# Shaping an antibody against a nematode glutathione transferase

The starting design is an antibody Fv modelled against glutathione transferase from Acrobeloides nanus. Every structure and every effect on binding here is computed, not measured.

Target: MILGLAGQDDFESAYLDSIADAQKDFYLEVEPYYCACGYGEGDKEKFHKDLFTPAAKRHLPIIEKMLKQSGYGFYAPGGLSWVDFFMAEQTHTFSGFDPETYKQYPEILKHKERVYNLPQLKDYIKSRKQTPT

Starting design: VH: QVQLQESGPGLVEPSGTLSLTCAVSGGSSDDIKYMTWVRQTPGTGLEWIGEIVGEILELYNPSLKSRVTISVDKSKNQFSLKLSSVIAADTAAYYCARIGMLHPSFDYWGQGTLVTVSS VL: DIQMTQSPSSLSASVGDRVSITCRASQNIHRFLNWYQQKPGKAPKLLINAATNLESGVPSRVSGSGSGTDFTLTISSLQSEDFATYYCQQGFGTTTTFGQGTKVEIK

Co-folded model of the target and the binder:
């Protein structure tokens, strides 16, 4: 049994990294909001208004476009890969914090539900413990 | 196995509100988060009404969107449909179905219930 | 909206015949195409997901093929229990649409 989760070659691995980097860029812009929601640090309402809302309007359409361009319901053109688990986890977290914003990006939400219903989820968790993150 | 059963009044007056409930049993407690309504008019094909996907997402057929409300009562494991301002063309068999998310499809269906819009 | 066009609208065939039903999408839906069977007075039954994946309990004489915009449901040797109406359905977009149905009548 071959797990195709790591990407097939150097070009695909770089492409998967670029998808994850798009989400990390969003995370970095909104990290104070993440900390306010997750750890109670700072002013959640201010960070939502000043950081999260404007960043989401810029980043989420780009991320949704990346997903739509694959045509398979996964980010990579070759199908399921590690980036799908990363992106789904990020979507789960932030859509829990601000569901009204994420309702505007149904393809992103459908992707998270698709990944969370995969039998391969256990295999990915085991595989990630064996590889650098 | 998940089991789905529609219930509600079989007759609705024009301009009234069609109201149906789908009881969900026998499966996973998570099934209620992945549900759809589909209708079939006599002599015509199937028409998707709307769906719930996960905790957040609600999607509706654009042609019905202004008149449709779909909701979930997790404590009763019930999935509900309201269609307001009904007309004769809303006479149909109404089905609830579960959504399989891996390759989006309607993998389990209720038996359906006929609703007639008649004065 | 993604429009799904089925053909034929009906067909008549004998037990043992090979029959094919086609479904065309108005845009690329990749392999997100499902087939349902509906017998009179019953709810639709999912036969095939993702264009080619047979549901559990569906006989091997039933198969699906295609991707992109053109899809085919084939019954290789028609049996009396295959009398039904068949619907395709796209699961790709944010809205869901069905084909108009194909009624298969046994001669």
């Amino acid at each position: 049994m071959i797990l195709g989760l790591a990407g097939q070659d150097d070009f695909e691995s770089a492409y998967l990294d670029s998808i994850a980097d798009a989400q990390k860029d969003f995370y970095l812009e909104v990290e104070p909001y993440y900390c306010a929601c997750g750890y109670g640090e700072g002013d959640k309402e201010k960070f939502h208004k000043d950081l999260f809302t404007p960043a989401a309007k810029r980043h989420l359409p780009i991320i949704e476009k990346m997903l739509k361009q694959s045509g398979y319901g996964f980010y990579a053109p070759g199908g399921l890969s590690w980036v799908d688990f990363f992106m789904a986890e990020q979507t789960h977290t932030f859509s829990g914090f601000d569901p009204e914003t994420y309702k505007q990006y149904p393809e992103i939400l459908k992707h998270k539900e698709r990944v969370y219903n995969l039998p391969q989820l256990k295999d990915y968790i085991k595989s990630r413990k064996q590889t650098p993150t | 196995q998940v089991q789905l059963q529609e219930s509600g009044p079989g007759l609705v007056e024009p301009s009234g509100t069609l109201s149906l409930t789908c009881a969900v049993s026998g499966g996973s407690s998570d099934d209620i988060k992945y549900m759809t309504w589909v209708r079939q008019t006599p002599g015509t094909g199937l028409e998707w009404i709307g769906e719930i996907v996960g905790e957040i997402l609600e999607l509706y057929n654009p042609s019905l969107k202004s008149r449709v409300t779909i909701s979930v009562d997790k404590s009763k494991n019930q999935f509900s449909l309201k269609l307001s301002s009904v007309i004769a063309a809303d006479t149909a068999a109404y089905y609830c179905a579960r959504i399989g998310m891996l390759h989006p499809s309607f993998d389990y269906w209720g038996q359906g219930t006929l609703v007639t819009v008649s004065s | 909206d993604i429009q799904m066009t089925q053909s034929p609208s009906s067909l008549s065939a004998s037990v043992g015949d090979r029959v094919s039903i086609t479904c065309r999408a108005s845009q690329n839906i990749h392999r997100f195409l499902n087939w349902y069977q509906q017998k009179p007075g019953k709810a639709p039954k999912l036969l095939i997901n993702a264009a080619t994946n047979l549901e559990s309990g569906v006989p091997s004489r039933v198969s699906g093929s295609g991707s992109g915009t053109d899809f085919t449901l084939t019954i290789s040797s028609l049996q009396s229990e295959d009398f039904a109406t068949y619907y395709c359905q796209q699961g790709f977009g944010t809205t869901t649409t069905f084909g108009q149905g194909t009624k298969v009548e046994i001669k």

Numbering runs sequentially along each chain, without a standard antibody scheme. H: and L: mark the binder's heavy and light chains, and unprefixed residues belong to the target.

The heavy chain lies across a largely helical surface. In CDR-H2, H:Ile56 and H:Leu57 cover a patch stretching from Ser95 to Lys110, and H:Glu51 forms a salt bridge with Lys110. H:Tyr34 and H:Val53 meet Glu113, while H:Met101 and H:Leu102 reach Asn117 and Leu118. On the light chain, L:His30 and L:Phe32 face the loop at Gly71 and Tyr72, and CDR-L3 touches Pro106 and Lys110.

## Variant 1: L:T94V

Does L:T94V help or harm binding?

Prediction: Neither, really. L:Thr94 in CDR-L3 rests against Pro106. Valine keeps that contact, reaches Glu107 and makes a backbone hydrogen bond to Lys110, yet these additions bring no clear benefit. Threonine stays.

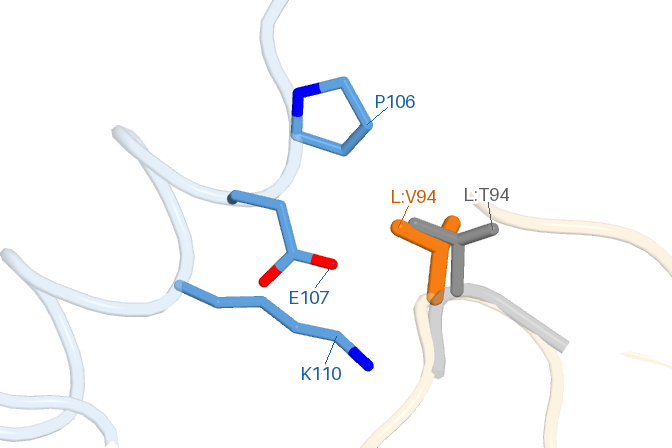
L:T94V beside Pro106, Glu107 and Lys110, with the old side chain gray, the new one orange and target residues blue. Each close-up shows one of several predicted models, with close polar atoms joined by dashes; the text counts only contacts that most of the models share.

## Variant 2: H:L57V

Is H:L57V better than, worse than or the same as the best design so far?

Prediction: Far worse. H:Leu57 nestles against Pro106, Leu109 and Lys110, and with valine the model finds no reliable binding arrangement. A shorter side chain that branches near the backbone probably fits this patch poorly.

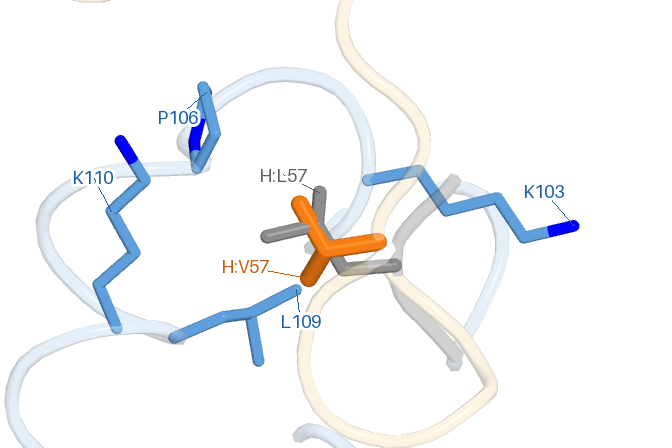
H:L57V near Lys103, Pro106, Leu109 and Lys110.

## Variant 3: H:I56D

Is H:I56D worth pursuing for binding?

Prediction: No, it binds far worse. H:Ile56 lies against Ser95, Pro99, Lys103 and Leu109, whereas aspartate leaves the placement of the antibody uncertain. Despite the nearby lysine, this surface seems to suit a hydrocarbon side chain, and burying a carboxylate here would be costly.

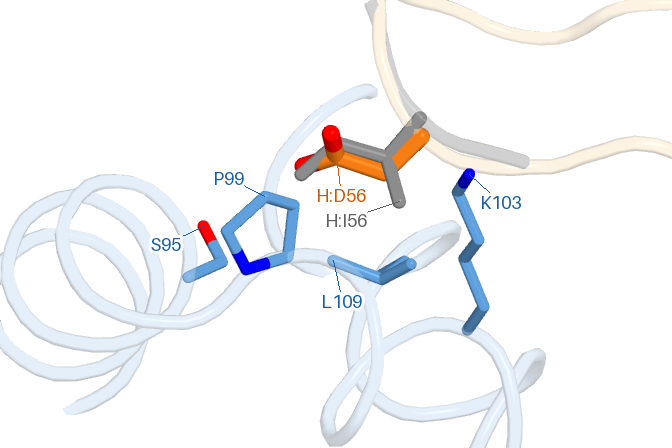
H:I56D with Ser95, Pro99, Lys103 and Leu109.

## Variant 4: H:I56F

Does H:I56F raise binding?

Prediction: It doesn't; it lowers it. Phenylalanine keeps isoleucine's contacts with Pro99 and Lys103 but loses Ser95 and Leu109. Being hydrophobic is apparently not enough, and the flat ring may fit less snugly than a branched chain. Isoleucine remains.

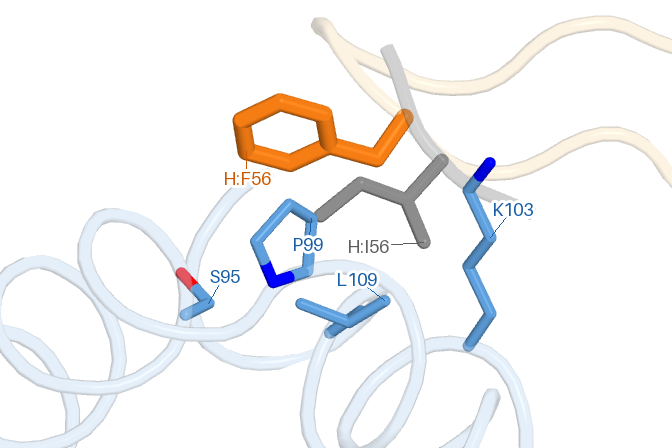
H:I56F among Ser95, Pro99, Lys103 and Leu109.

## Variant 5: H:M101I

What does H:M101I do to the interaction with the target?

Prediction: It tightens it. H:Met101 in CDR-H3 touches only Asn117, while isoleucine also lies against Glu113 and Arg114. Charged residues have nonpolar stems, and the compact, less flexible isoleucine plausibly settles on them better. This becomes the best design so far.

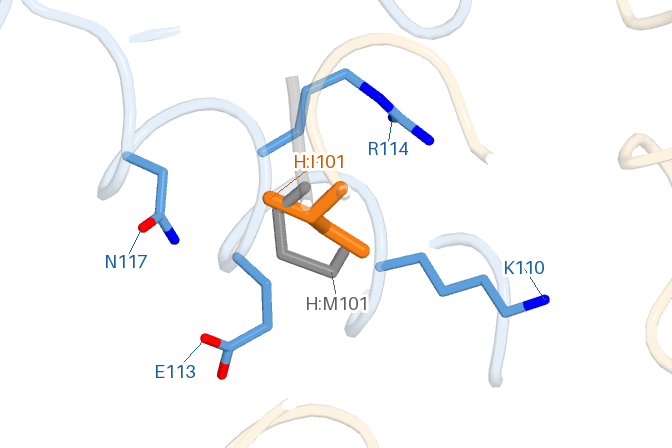
H:M101I near Lys110, Glu113, Arg114 and Asn117.

## Variant 6: H:L57W

Is H:L57W a help or a hindrance to binding?

Prediction: A large hindrance. Replacing the leucine that sits on Pro106, Leu109 and Lys110 again yields no trustworthy complex. Since both valine and tryptophan fare badly, the site appears to have a narrow tolerance for size and shape.

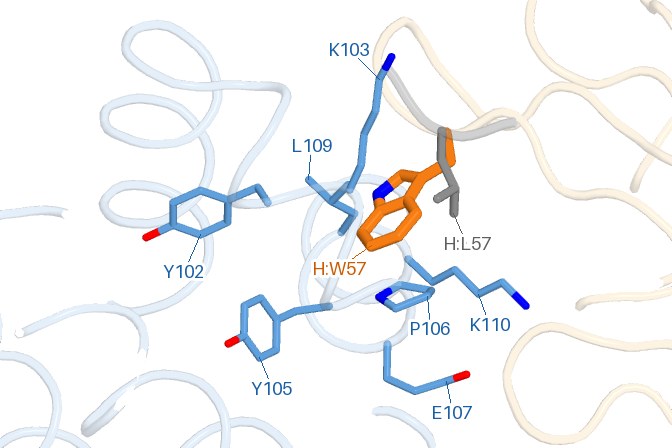
H:L57W laid onto the earlier design's pose, near target residues including Pro106, Leu109 and Lys110.

## Variant 7: H:P104E

How does H:P104E compare with the best design so far?

Prediction: It binds better. H:Pro104 in CDR-H3 only grazes Arg114. Glutamate lies along Lys110 and forms salt bridges with both Lys110 and Arg114, although H:Leu102 loses its contact with Leu118. A flexible polar side chain likely suits this basic pair better than proline's ring. The mutation is kept alongside H:M101I.

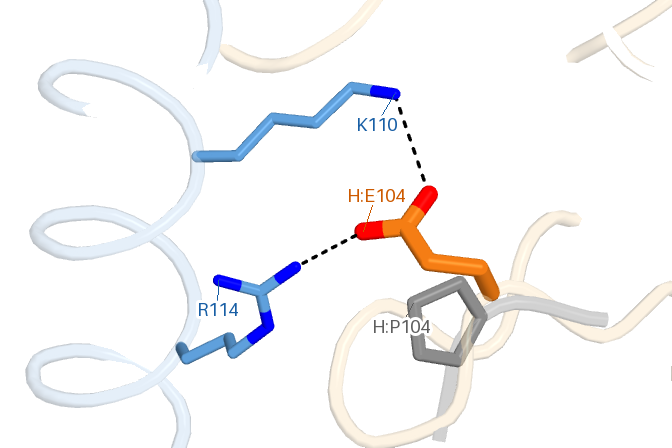
H:P104E beside Lys110 and Arg114.

## Variant 8: H:E104F

Is H:E104F worth taking further?

Prediction: No, binding is much weaker. Phenylalanine still touches Lys110 but cannot make glutamate's salt bridges. The bridge from H:Glu51 to Lys110 also disappears, though the L:Gly93 backbone regains a hydrogen bond to that lysine. A bulky nonpolar ring probably disturbs the polar network here. Glutamate stays.

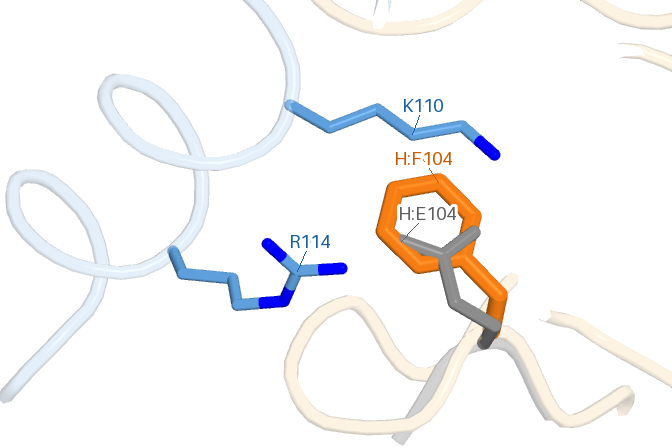
H:E104F with Lys110 and Arg114.

## Variant 9: H:G54P

Does H:G54P strengthen binding?

Prediction: It doesn't; it weakens it sharply. H:Gly54 only brushes Glu113, yet proline leaves no dependable docked structure. So faint a contact cannot explain this. Proline's rigid backbone may distort the CDR-H2 turn that positions H:Ile56 and H:Leu57.

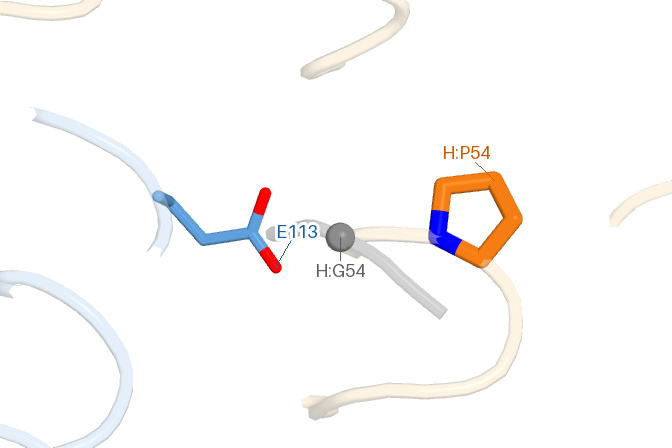
H:G54P laid onto the earlier design's pose, near Glu113.

## Variant 10: H:Y34Q

What effect does H:Y34Q have on the interaction?

Prediction: It loosens it. In the best design so far, H:Tyr34 of CDR-H1 leans on Glu113 and hydrogen-bonds to both Glu113 and Asn117. Glutamine makes only a glancing contact with Asn117. Although it too can form hydrogen bonds, it seems to lack the reach and broad face of tyrosine.

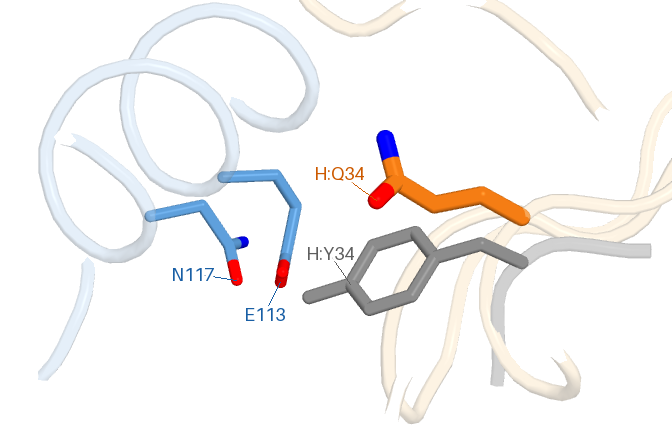
H:Y34Q facing Glu113 and Asn117.

## Variant 11: L:F32W

Does L:F32W help binding or harm it?

Prediction: It helps. L:Phe32 in CDR-L1 contacts only Tyr72. Tryptophan keeps that contact, extends to Gly73 and Arg114, and hydrogen-bonds to the Gly71 backbone, while H:Leu102 returns to Leu118. The larger ring, with its NH donor, appears well matched to this target loop. The mutation joins the best design so far.

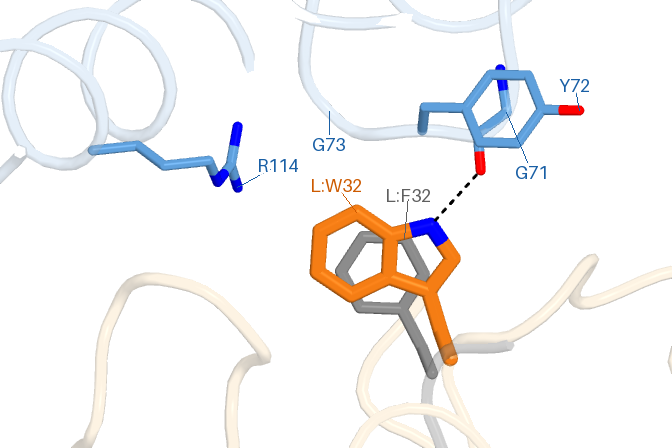
L:F32W with Gly71, Tyr72, Gly73 and Arg114.

## Variant 12: H:E104Q

Does H:E104Q bind better than, worse than or the same as the best design so far?

Prediction: About the same. Glutamine trades the salt bridges to Lys110 and Arg114 for a hydrogen bond to Lys110. This suggests that a polar partner for the lysine matters more here than negative charge. With no gain, glutamate is retained.

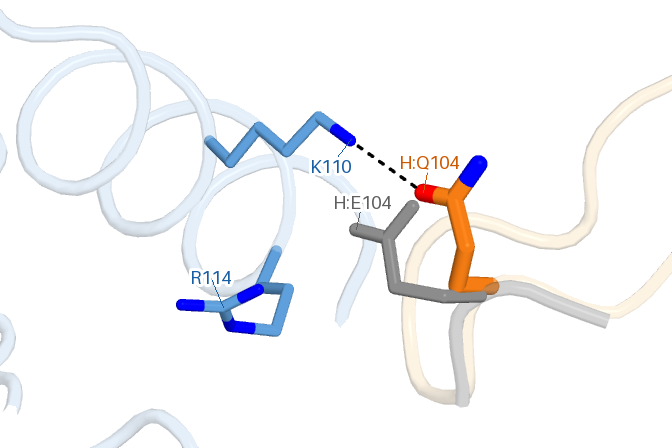
H:E104Q next to Lys110 and Arg114.

## Variant 13: H:K33L

Is H:K33L worth pursuing?

Prediction: Not for binding, which is essentially unchanged. Neither lysine nor leucine at this CDR-H1 position keeps a consistent contact with the target, which probably explains why removing the charge matters so little. Lysine stays.

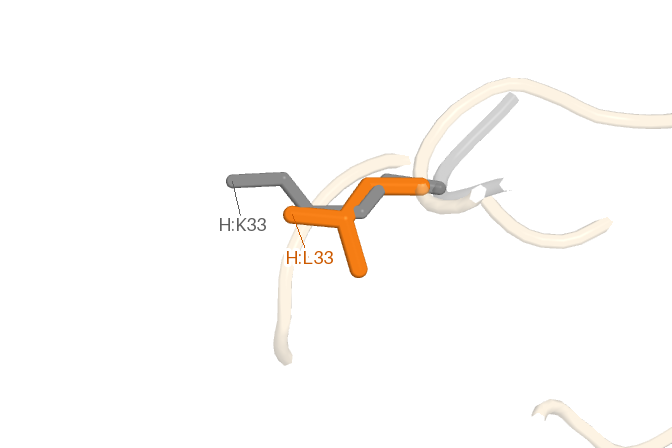
H:K33L, with no target residue close enough to be drawn.

## Variant 14: L:T94S

Does L:T94S increase binding?

Prediction: It doesn't; binding is about flat. L:Thr94 now only skims Pro106 and Glu107, and serine does likewise. H:Leu102 slips off Leu118 with no evident penalty. Like valine, serine points to a tolerant position at the rim, and threonine remains.

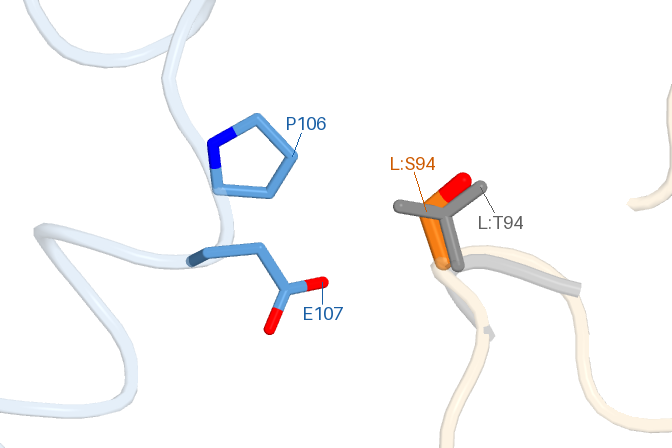
L:T94S near Pro106 and Glu107.

## Variant 15: H:V53P

What does H:V53P do to the interaction?

Prediction: It loosens it. H:Val53 in CDR-H2 sits against Lys110 and Glu113, and proline keeps only Lys110. Elsewhere, H:Ile56 picks up Ser95 and H:Glu104 loses its salt bridge to Arg114. Glutamine at H:104 managed without that bridge, so lost packing on Glu113 or a strained loop seems the likelier cause. Valine stays.

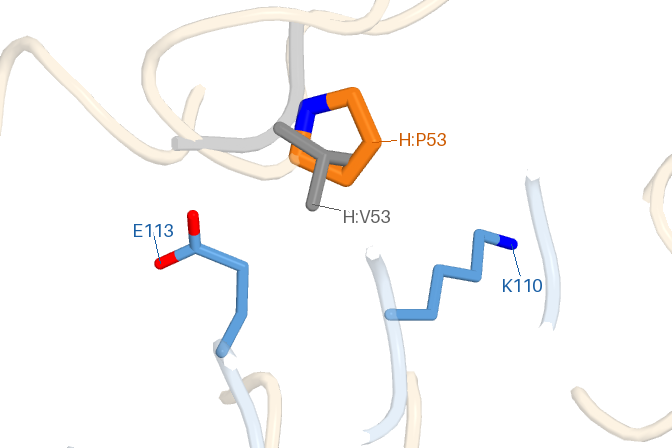
H:V53P beside Lys110 and Glu113.

## The best design

Variant 11, carrying H:M101I/H:P104E/L:F32W, is the best overall. It is predicted to bind far better than the starting design, and its interface is modelled with confidence.

Final design: VH: QVQLQESGPGLVEPSGTLSLTCAVSGGSSDDIKYMTWVRQTPGTGLEWIGEIVGEILELYNPSLKSRVTISVDKSKNQFSLKLSSVIAADTAAYYCARIGILHESFDYWGQGTLVTVSS VL: DIQMTQSPSSLSASVGDRVSITCRASQNIHRWLNWYQQKPGKAPKLLINAATNLESGVPSRVSGSGSGTDFTLTISSLQSEDFATYYCQQGFGTTTTFGQGTKVEIK

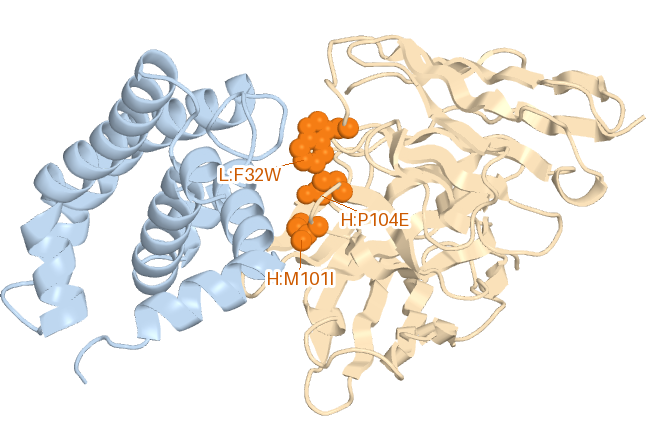
The final complex, with the target pale blue, the binder pale orange and side chains that differ from the start as orange spheres.

## What this target wants from a binder

The predictions favor branched aliphatic side chains on the patch formed by Pro99, Lys103, Pro106 and Leu109, supplied by H:Ile56 and H:Leu57. Along the helix bearing Lys110, Glu113, Arg114 and Asn117, they favor a mixture. H:Val53 and H:Ile101 provide nonpolar packing, H:Tyr34 adds hydrogen bonds, and glutamate or glutamine at H:104 partners Lys110 alongside the H:Glu51 salt bridge. At the loop from Gly71 to Gly73, they favor tryptophan at L:32, offering a broad ring and a donor for the target backbone.

The changes to avoid, by these predictions, are aspartate or phenylalanine at H:56, valine or tryptophan at H:57, proline at H:53 or H:54, glutamine at H:34 and phenylalanine at H:104. Positions H:33 and L:94 tolerate the mutations tried but offer no predicted gain.